Designing a minibinder for a GNAT family N-acetyltransferase

The target is a GNAT family N-acetyltransferase from Micromonosporaceae: MEPPEMINVGDVVLKRWEPAWADHATMAVRELLPELKPFLPWATDAYDVEASRAFIEMSIANWDNGTAFNYGIFTGAGDFAGGIGLMTRMGPGVLEIGYWMRTAFTGRGYMTTAVEALTRVALTLPGIERVAIRHDVANAASAAVAAKAGFVEAGRVQSEPEAPGETGTEIISERRATQGF

The starting minibinder is: SSRREELLERFLNFMLAPMIFGFDSSGRAAAGNAVDFFFDKFNPDDDDDDDEELRRLFRRLALRLLRRRR

Co-folded model of the target and the binder:
Amino acid sequence: MEPPEMINVGDVVLKRWEPAWADHATMAVRELLPELKPFLPWATDAYDVEASRAFIEMSIANWDNGTAFNYGIFTGAGDFAGGIGLMTRMGPGVLEIGYWMRTAFTGRGYMTTAVEALTRVALTLPGIERVAIRHDVANAASAAVAAKAGFVEAGRVQSEPEAPGETGTEIISERRATQGF
Amino acid sequence: SSRREELLERFLNFMLAPMIFGFDSSGRAAAGNAVDFFFDKFNPDDDDDDDEELRRLFRRLALRLLRRRR
Repeated sequence: MEPPEMINVGDVVLKRWEPAWADHATMAVRELLPELKPFLPWATDAYDVEASRAFIEMSIANWDNGTAFNYGIFTGAGDFAGGIGLMTRMGPGVLEIGYWMRTAFTGRGYMTTAVEALTRVALTLPGIERVAIRHDVANAASAAVAAKAGFVEAGRVQSEPEAPGETGTEIISERRATQGF
Repeated sequence: SSRREELLERFLNFMLAPMIFGFDSSGRAAAGNAVDFFFDKFNPDDDDDDDEELRRLFRRLALRLLRRRR
């Protein structure tokens, strides 16, 4: 069973990527390039629609395979604000949420709204008992989103640090199907 | 420039979208899937010249790109 292709909630819309949005995806990447270039000096304005088409095809294939369900986060005005998705890597009965927000759109409640809405949807899916968020203990922004969205710490795991500033201790926060909204 | 350099440039551009939009990218399997998909789409007139080294390089590069978090 798969989640809805569009989730409209409050001031945001979560949209599965579709072939018809290749031009929008291309524009969104190009608008983000100034934010990315300090970390990706090889990135150029040569990004083209064919790269966007390839991503959309890959995203649809992963969606149809049930391995991941990727959405763009859009404001009511149509601005691309970030990304959010469901992953199946924690095994049966569990969907993990991954997310990020463009810096310009932080602090407005958009991510908390998106996470809560996607969590509610995920918990209606057959066989799903809980939704999880995993983040390094040093990631205060992700911890705040999880807490505001009603997630409760359920455990900690050690992992290899993957990014600067990570400690290697990850918090697993969960929301369960028996928990109310 | 060479065909290998052109392929690398296309690969890096291809990876921008998964880095920005994708969440299936948290591990080695996700990196391998992205590389396999890339070669299927962007190297169609070639049996990849049996360039196993290039695929391994792109898998390592994809893994590093997809693990960077902001």

Every structure and binding effect described here is computed, and none is measured.

Is swapping the binder's F to T at position 37 and F to P at position 42 neutral for predicted binding? No, it's detrimental. Neither the start nor this candidate finds a convincing place on the target, so contacts cannot explain the drop. Both swaps remove rings from the second helix, which proline may also distort. The start remains the best design so far.

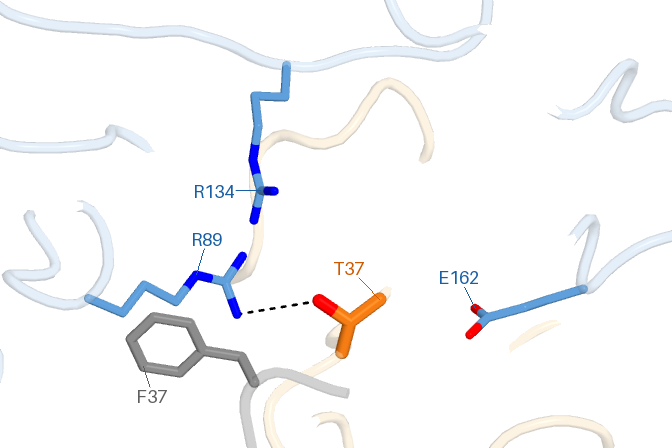
F to T at position 37 is overlaid near target R89, R134 and E162, with the old side chain gray, the new one orange and target residues blue. These views use one predicted model apiece and draw its polar contacts as dashes; the text counts only contacts that most of the models share.

True or false: K to Y at position 41 is predicted to improve on the start. True, it is. The binder now has a well-defined placement, with Y41 in its second helix hydrogen bonding to target E50 and resting on target A54 and E57. Lysine might seem the natural partner for this acidic helix, but a ring tipped with a hydroxyl apparently fits better. This swap is kept.

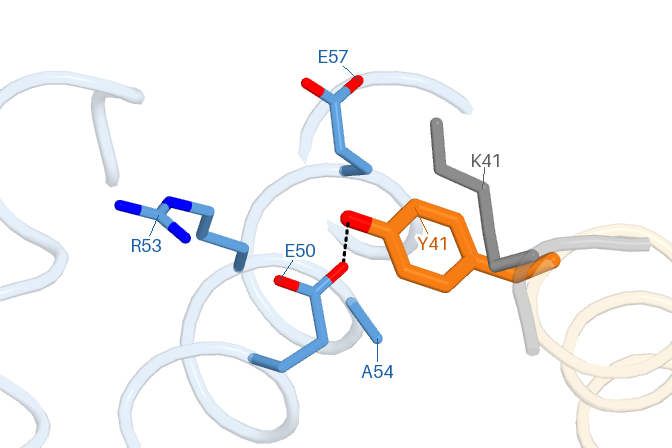
K to Y at position 41 is shown with target E50, R53, A54 and E57.

What happens to predicted affinity with L to S at position 12, F to N at position 37 and F to M at position 42? It falls sharply, and the binder can no longer be placed reliably. Before the swaps, binder L12 lies against target W42, binder F37 covers target A54, E57 and M58, and binder F42 meets target E50 and A54. Losing so much nonpolar surface is a likely cause, though no single swap can be blamed. All are dropped.

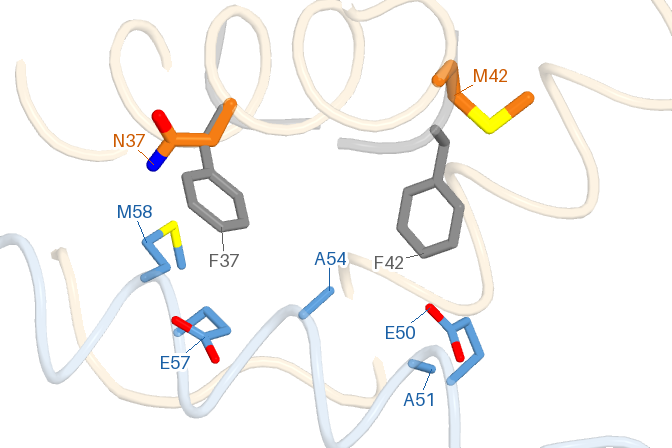
F to N at position 37 and F to M at position 42 are overlaid near target E50, A54, E57 and M58.

Is F to A at position 23 with R to A at position 28 a neutral change in modelled binding? No, it's highly detrimental, and the candidate, left without a clear placement, is discarded. Binder F23 reaches from a loop to target F55 and M58, while binder R28 in the second helix has no lasting partner. The ring may matter in this arrangement, or the arginine may help indirectly.

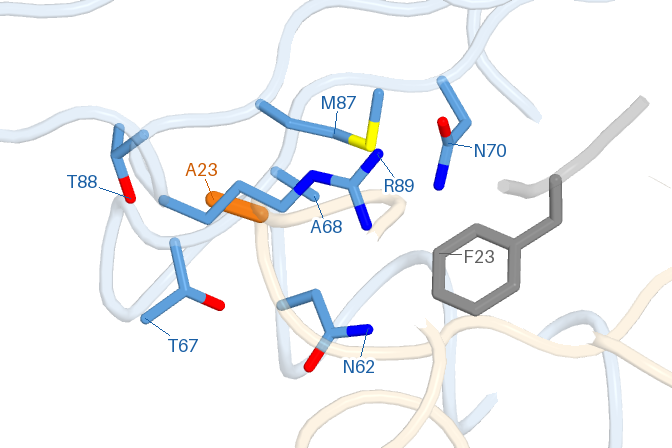
F to A at position 23 is overlaid near target N62, N70, M87 and R89.

True or false: F to M at position 14, L to W at position 16 and Y to H at position 41 would outperform the best design so far. False, the candidate is predicted to bind far worse and is set aside. In the first helix, binder F14 contacts target A54 and M58, and binder L16 contacts target V29, W42, A43 and Y47. No dependable arrangement survives the swaps. Tryptophan may crowd its site, and histidine may not reproduce the helpful fit of binder Y41.

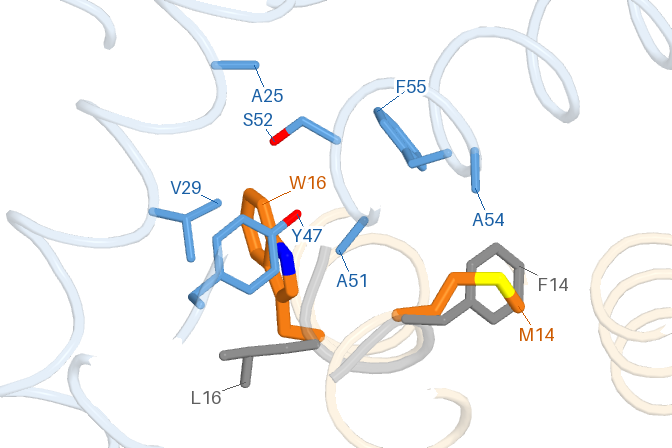
L to W at position 16 and F to M at position 14 are overlaid near target V29, Y47, A54 and F55.

What happens to computed affinity with F to V at position 23, Y to F at position 41 and R to L at position 70? It falls steeply, the placement becomes uncertain, and the swaps are dropped. The binder loses both its loop ring and the tyrosine hydroxyl that can bond to target E50, and either loss could matter. Its terminal R70 only grazes target N139 and E166, making that swap a less obvious cause.

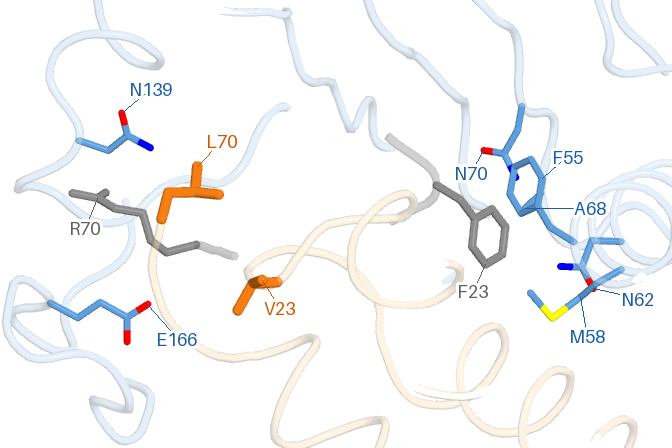
F to V at position 23 and R to L at position 70 are overlaid near target F55, M58, N139 and E166.

Is it neutral for predicted binding to swap F to W at position 14, L to E at position 16 and Y to E at position 41? No, it's very detrimental, and this candidate is also dropped. With no trustworthy complex, the reasons are inferred from the old contacts. Binder E16 would bring a negative charge to a largely nonpolar patch, and binder E41 could repel target E50 and E57.

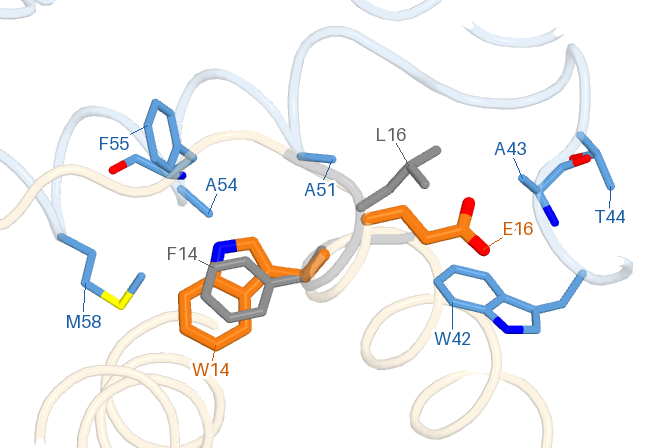
L to E at position 16 and F to W at position 14 are overlaid near target W42, A43, A54 and M58.

True or false: S to Q at position 26, F to N at position 37 and R to K at position 70 would improve modelled binding. False, the candidate underperforms badly, has no settled position and is not kept. The swaps disturb a hydrogen bond from binder S26, in the loop, to target R89, and remove the ring covering target A54, E57 and M58. These changes probably outweigh the conservative one at the binder's tip.

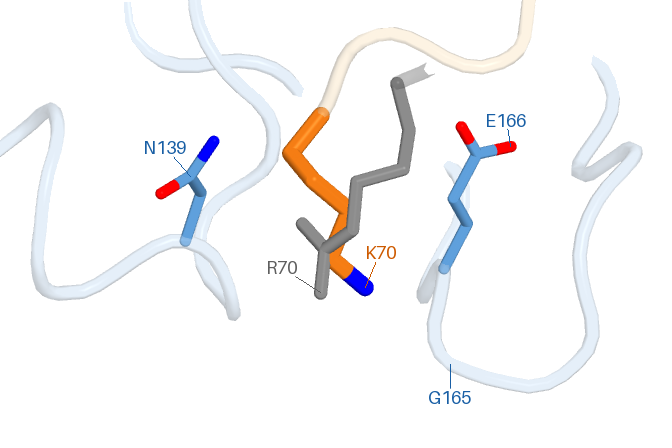
R to K at position 70 is overlaid near target N139, G165 and E166.

What happens to predicted affinity with R to K at position 10, P to V at position 18 and A to N at position 29? It rises, and all three swaps carry forward. In the first helix, binder K10 forms a salt bridge with target E50, which the arginine only brushed. Binder V18 meets target M58 where the proline met target F55, and position 29 in the second helix still has no steady partner.

Elsewhere, binder N13 gains a hydrogen bond to the backbone of target A46, and the backbone of binder I20 gains one to target W100, while binder S26 lets go of target R89. The salt bridge and a more regular helix without proline are both plausible contributors.

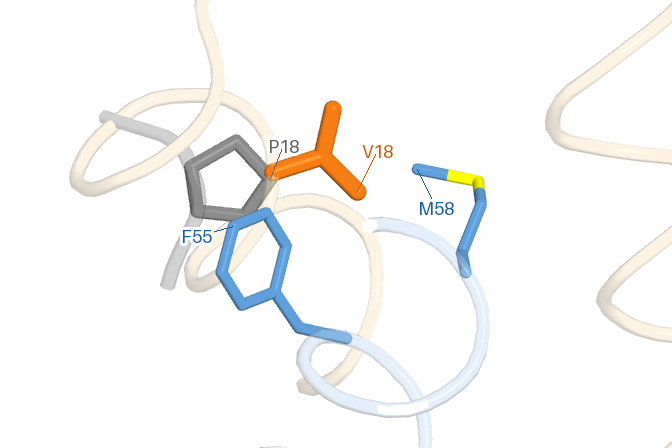
P to V at position 18 is shown with target F55 and M58.

Are G to S at position 22, G to H at position 27 and R to F at position 69 together neutral for computed binding? No, they're beneficial, and this becomes the best design so far. Both glycines made only faint contact. Now binder S22 in the loop hydrogen bonds through its backbone to target W100, and binder H27 in the second helix does likewise to target E162 while leaning against it. In the third helix, binder F69 trades the arginine's backbone bond to target E162 for nonpolar contact with target L36 and W100. A less floppy chain and a newly buried ring may each help.

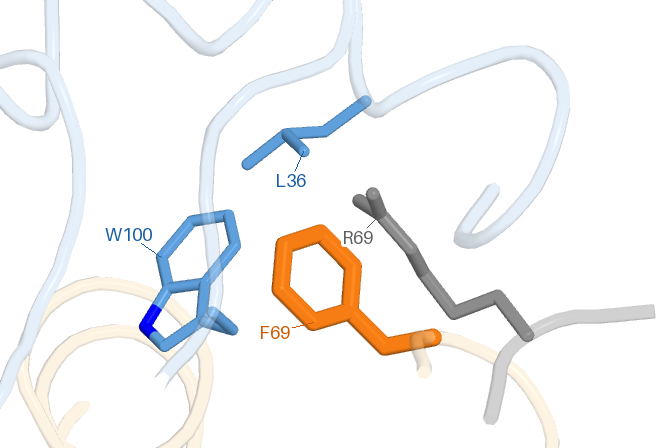
R to F at position 69 is overlaid near target L36 and W100.

True or false: L to K at position 16 with F to A at position 23 would outperform the best design so far. True, it is predicted to, and both swaps stay. Binder L16 rested on target W42, A43 and Y47. The lysine lies along target L33, L36, L40 and Y47 and hydrogen bonds to the backbone of target T44 and A46, a setting that seems to suit its long hydrocarbon stem and polar tip.

Binder F23 had by now moved onto the target's strands, including N70, G83 to M87, and G98. The alanine stays against target G83 and I84, and its backbone bonds to target N70 and to the backbone of target Y99. A small side chain may let the loop draw closer. The same swap appeared in a much poorer candidate earlier, so its effect may depend on the arrangement and on accompanying swaps.

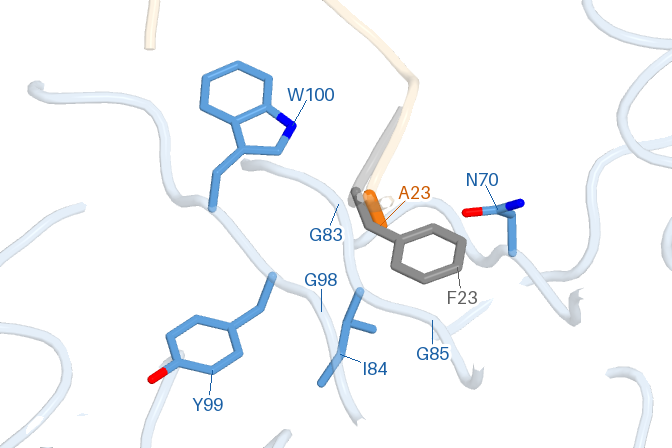
F to A at position 23 is shown with target N70, G83, I84 and Y99.

What happens to modelled affinity with N to A at position 13, N to A at position 29 and F to R at position 69? It holds about steady, and the best design so far stays. Binder N13's contact with target Y47 and binder F69's with target L36 and F39 give way to glancing touches, and binder A29 only skims target R89. New contacts, including a salt bridge from binder D24 to target R89, may offset the losses.

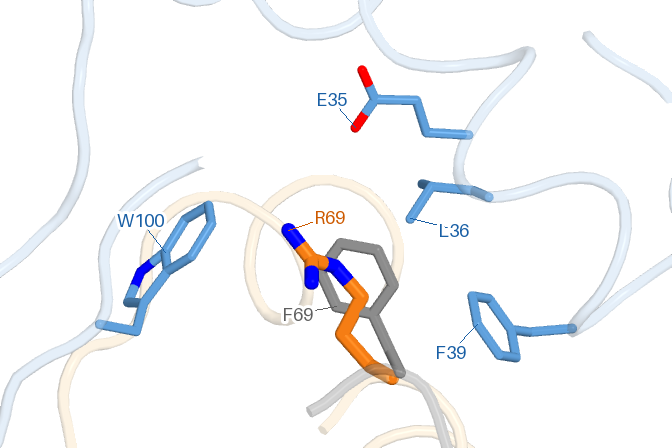
F to R at position 69 is shown with target E35, L36, F39 and W100.

Is predicted binding indifferent to K to Q at position 16, R to M at position 67 and R to N at position 70? No, it suffers greatly, and the swaps are rejected. Binder Q16 keeps none of lysine's steady contacts. In the third helix, binder R67 bonded to the backbone of target P161 and E162, whereas methionine merely brushes target W100. The binder's last residue loses its hold on that tryptophan. The whole binder shifts and its K10 salt bridge breaks, suggesting that several anchors have gone at once.

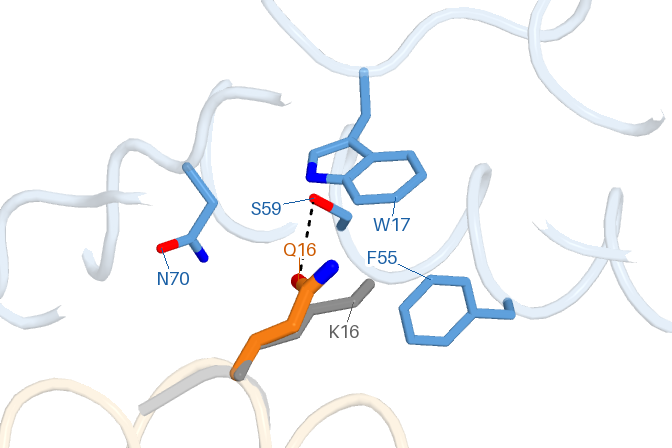
K to Q at position 16 is overlaid near target W17, F55, S59 and N70.

True or false: F to M at position 37 would improve computed binding. False, it underperforms, so phenylalanine stays. Methionine still reaches target E57 and M58 but misses target A54, and the distant binder A23 loses its bonds to target N70 and Y99. Because this swap comes alone, it suggests that the broad, rigid ring helps seat the whole binder.

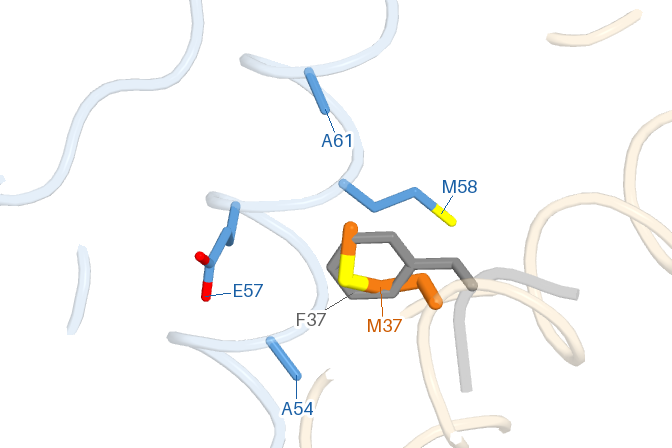
F to M at position 37 is shown with target A54, E57, M58 and A61.

What happens to expected affinity with N to Y at position 13, V to L at position 18 and S to V at position 25? It falls a long way, and the candidate is discarded. The larger residues touch more, with binder Y13 spreading from target Y47 to A46 and D48, and binder L18 settling onto target F55 and M58. But valine in the loop cannot make serine's hydrogen bonds to target R89 and E96, and binder K16 loses target L36 and L40. The added contact may come at the cost of better-placed interactions.

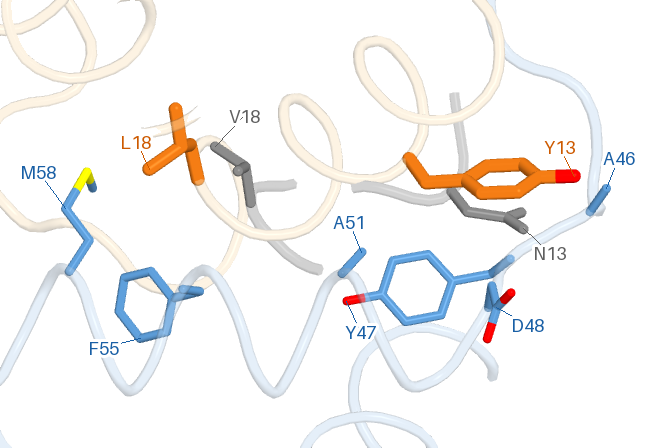
N to Y at position 13 and V to L at position 18 are shown with target A46, Y47, D48, F55 and M58.

The best design overall is the candidate that adds L to K at position 16 and F to A at position 23 to the swaps kept earlier. It is predicted to bind far better than the start, with a well-defined interface, and reads: SSRREELLEKFLNFMKAVMIFSADSSHRNAAGNAVDFFFDYFNPDDDDDDDEELRRLFRRLALRLLRRFR

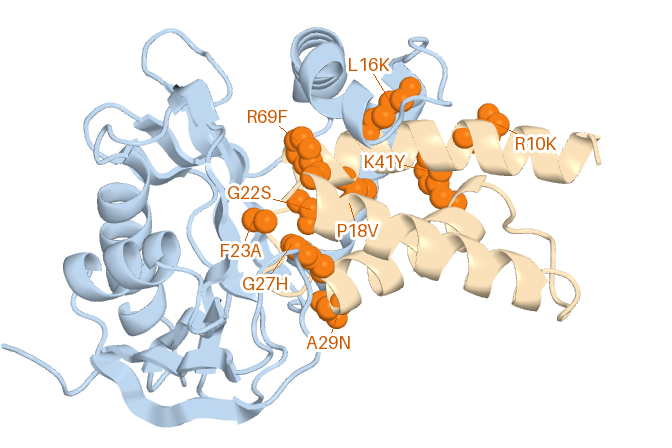
The final complex shows the target in pale blue and the binder in pale orange, with side chains that differ from the start as orange spheres.

Against this target, the predictions favor aromatic residues at binder positions 14, 37, 41 and 42, covering the target helix from E50 to M58, with the clearest evidence at 37 and 41. They favor lysine at binder position 10 to pair with target E50, and at 16 to cross a nonpolar patch and reach the target backbone. Binder L12 covers target W42, while binder I20 and F21, never varied, fill a hydrophobic area around target V29 and F80.

In the binder's loop, the favored design has small residues, with S22 and A23 offering backbone hydrogen bonds to the target's strands and S25 offering a hydroxyl to target R89 and E96. Binder S26, H27 and R67 hold the target loop around E162, while the ring at binder position 69 appears replaceable. The predictions discourage stripping rings from the second helix, placing acid beside target E50 and E57, and giving up hydrogen bonds for extra bulk, though most of these lessons rest on swaps made together.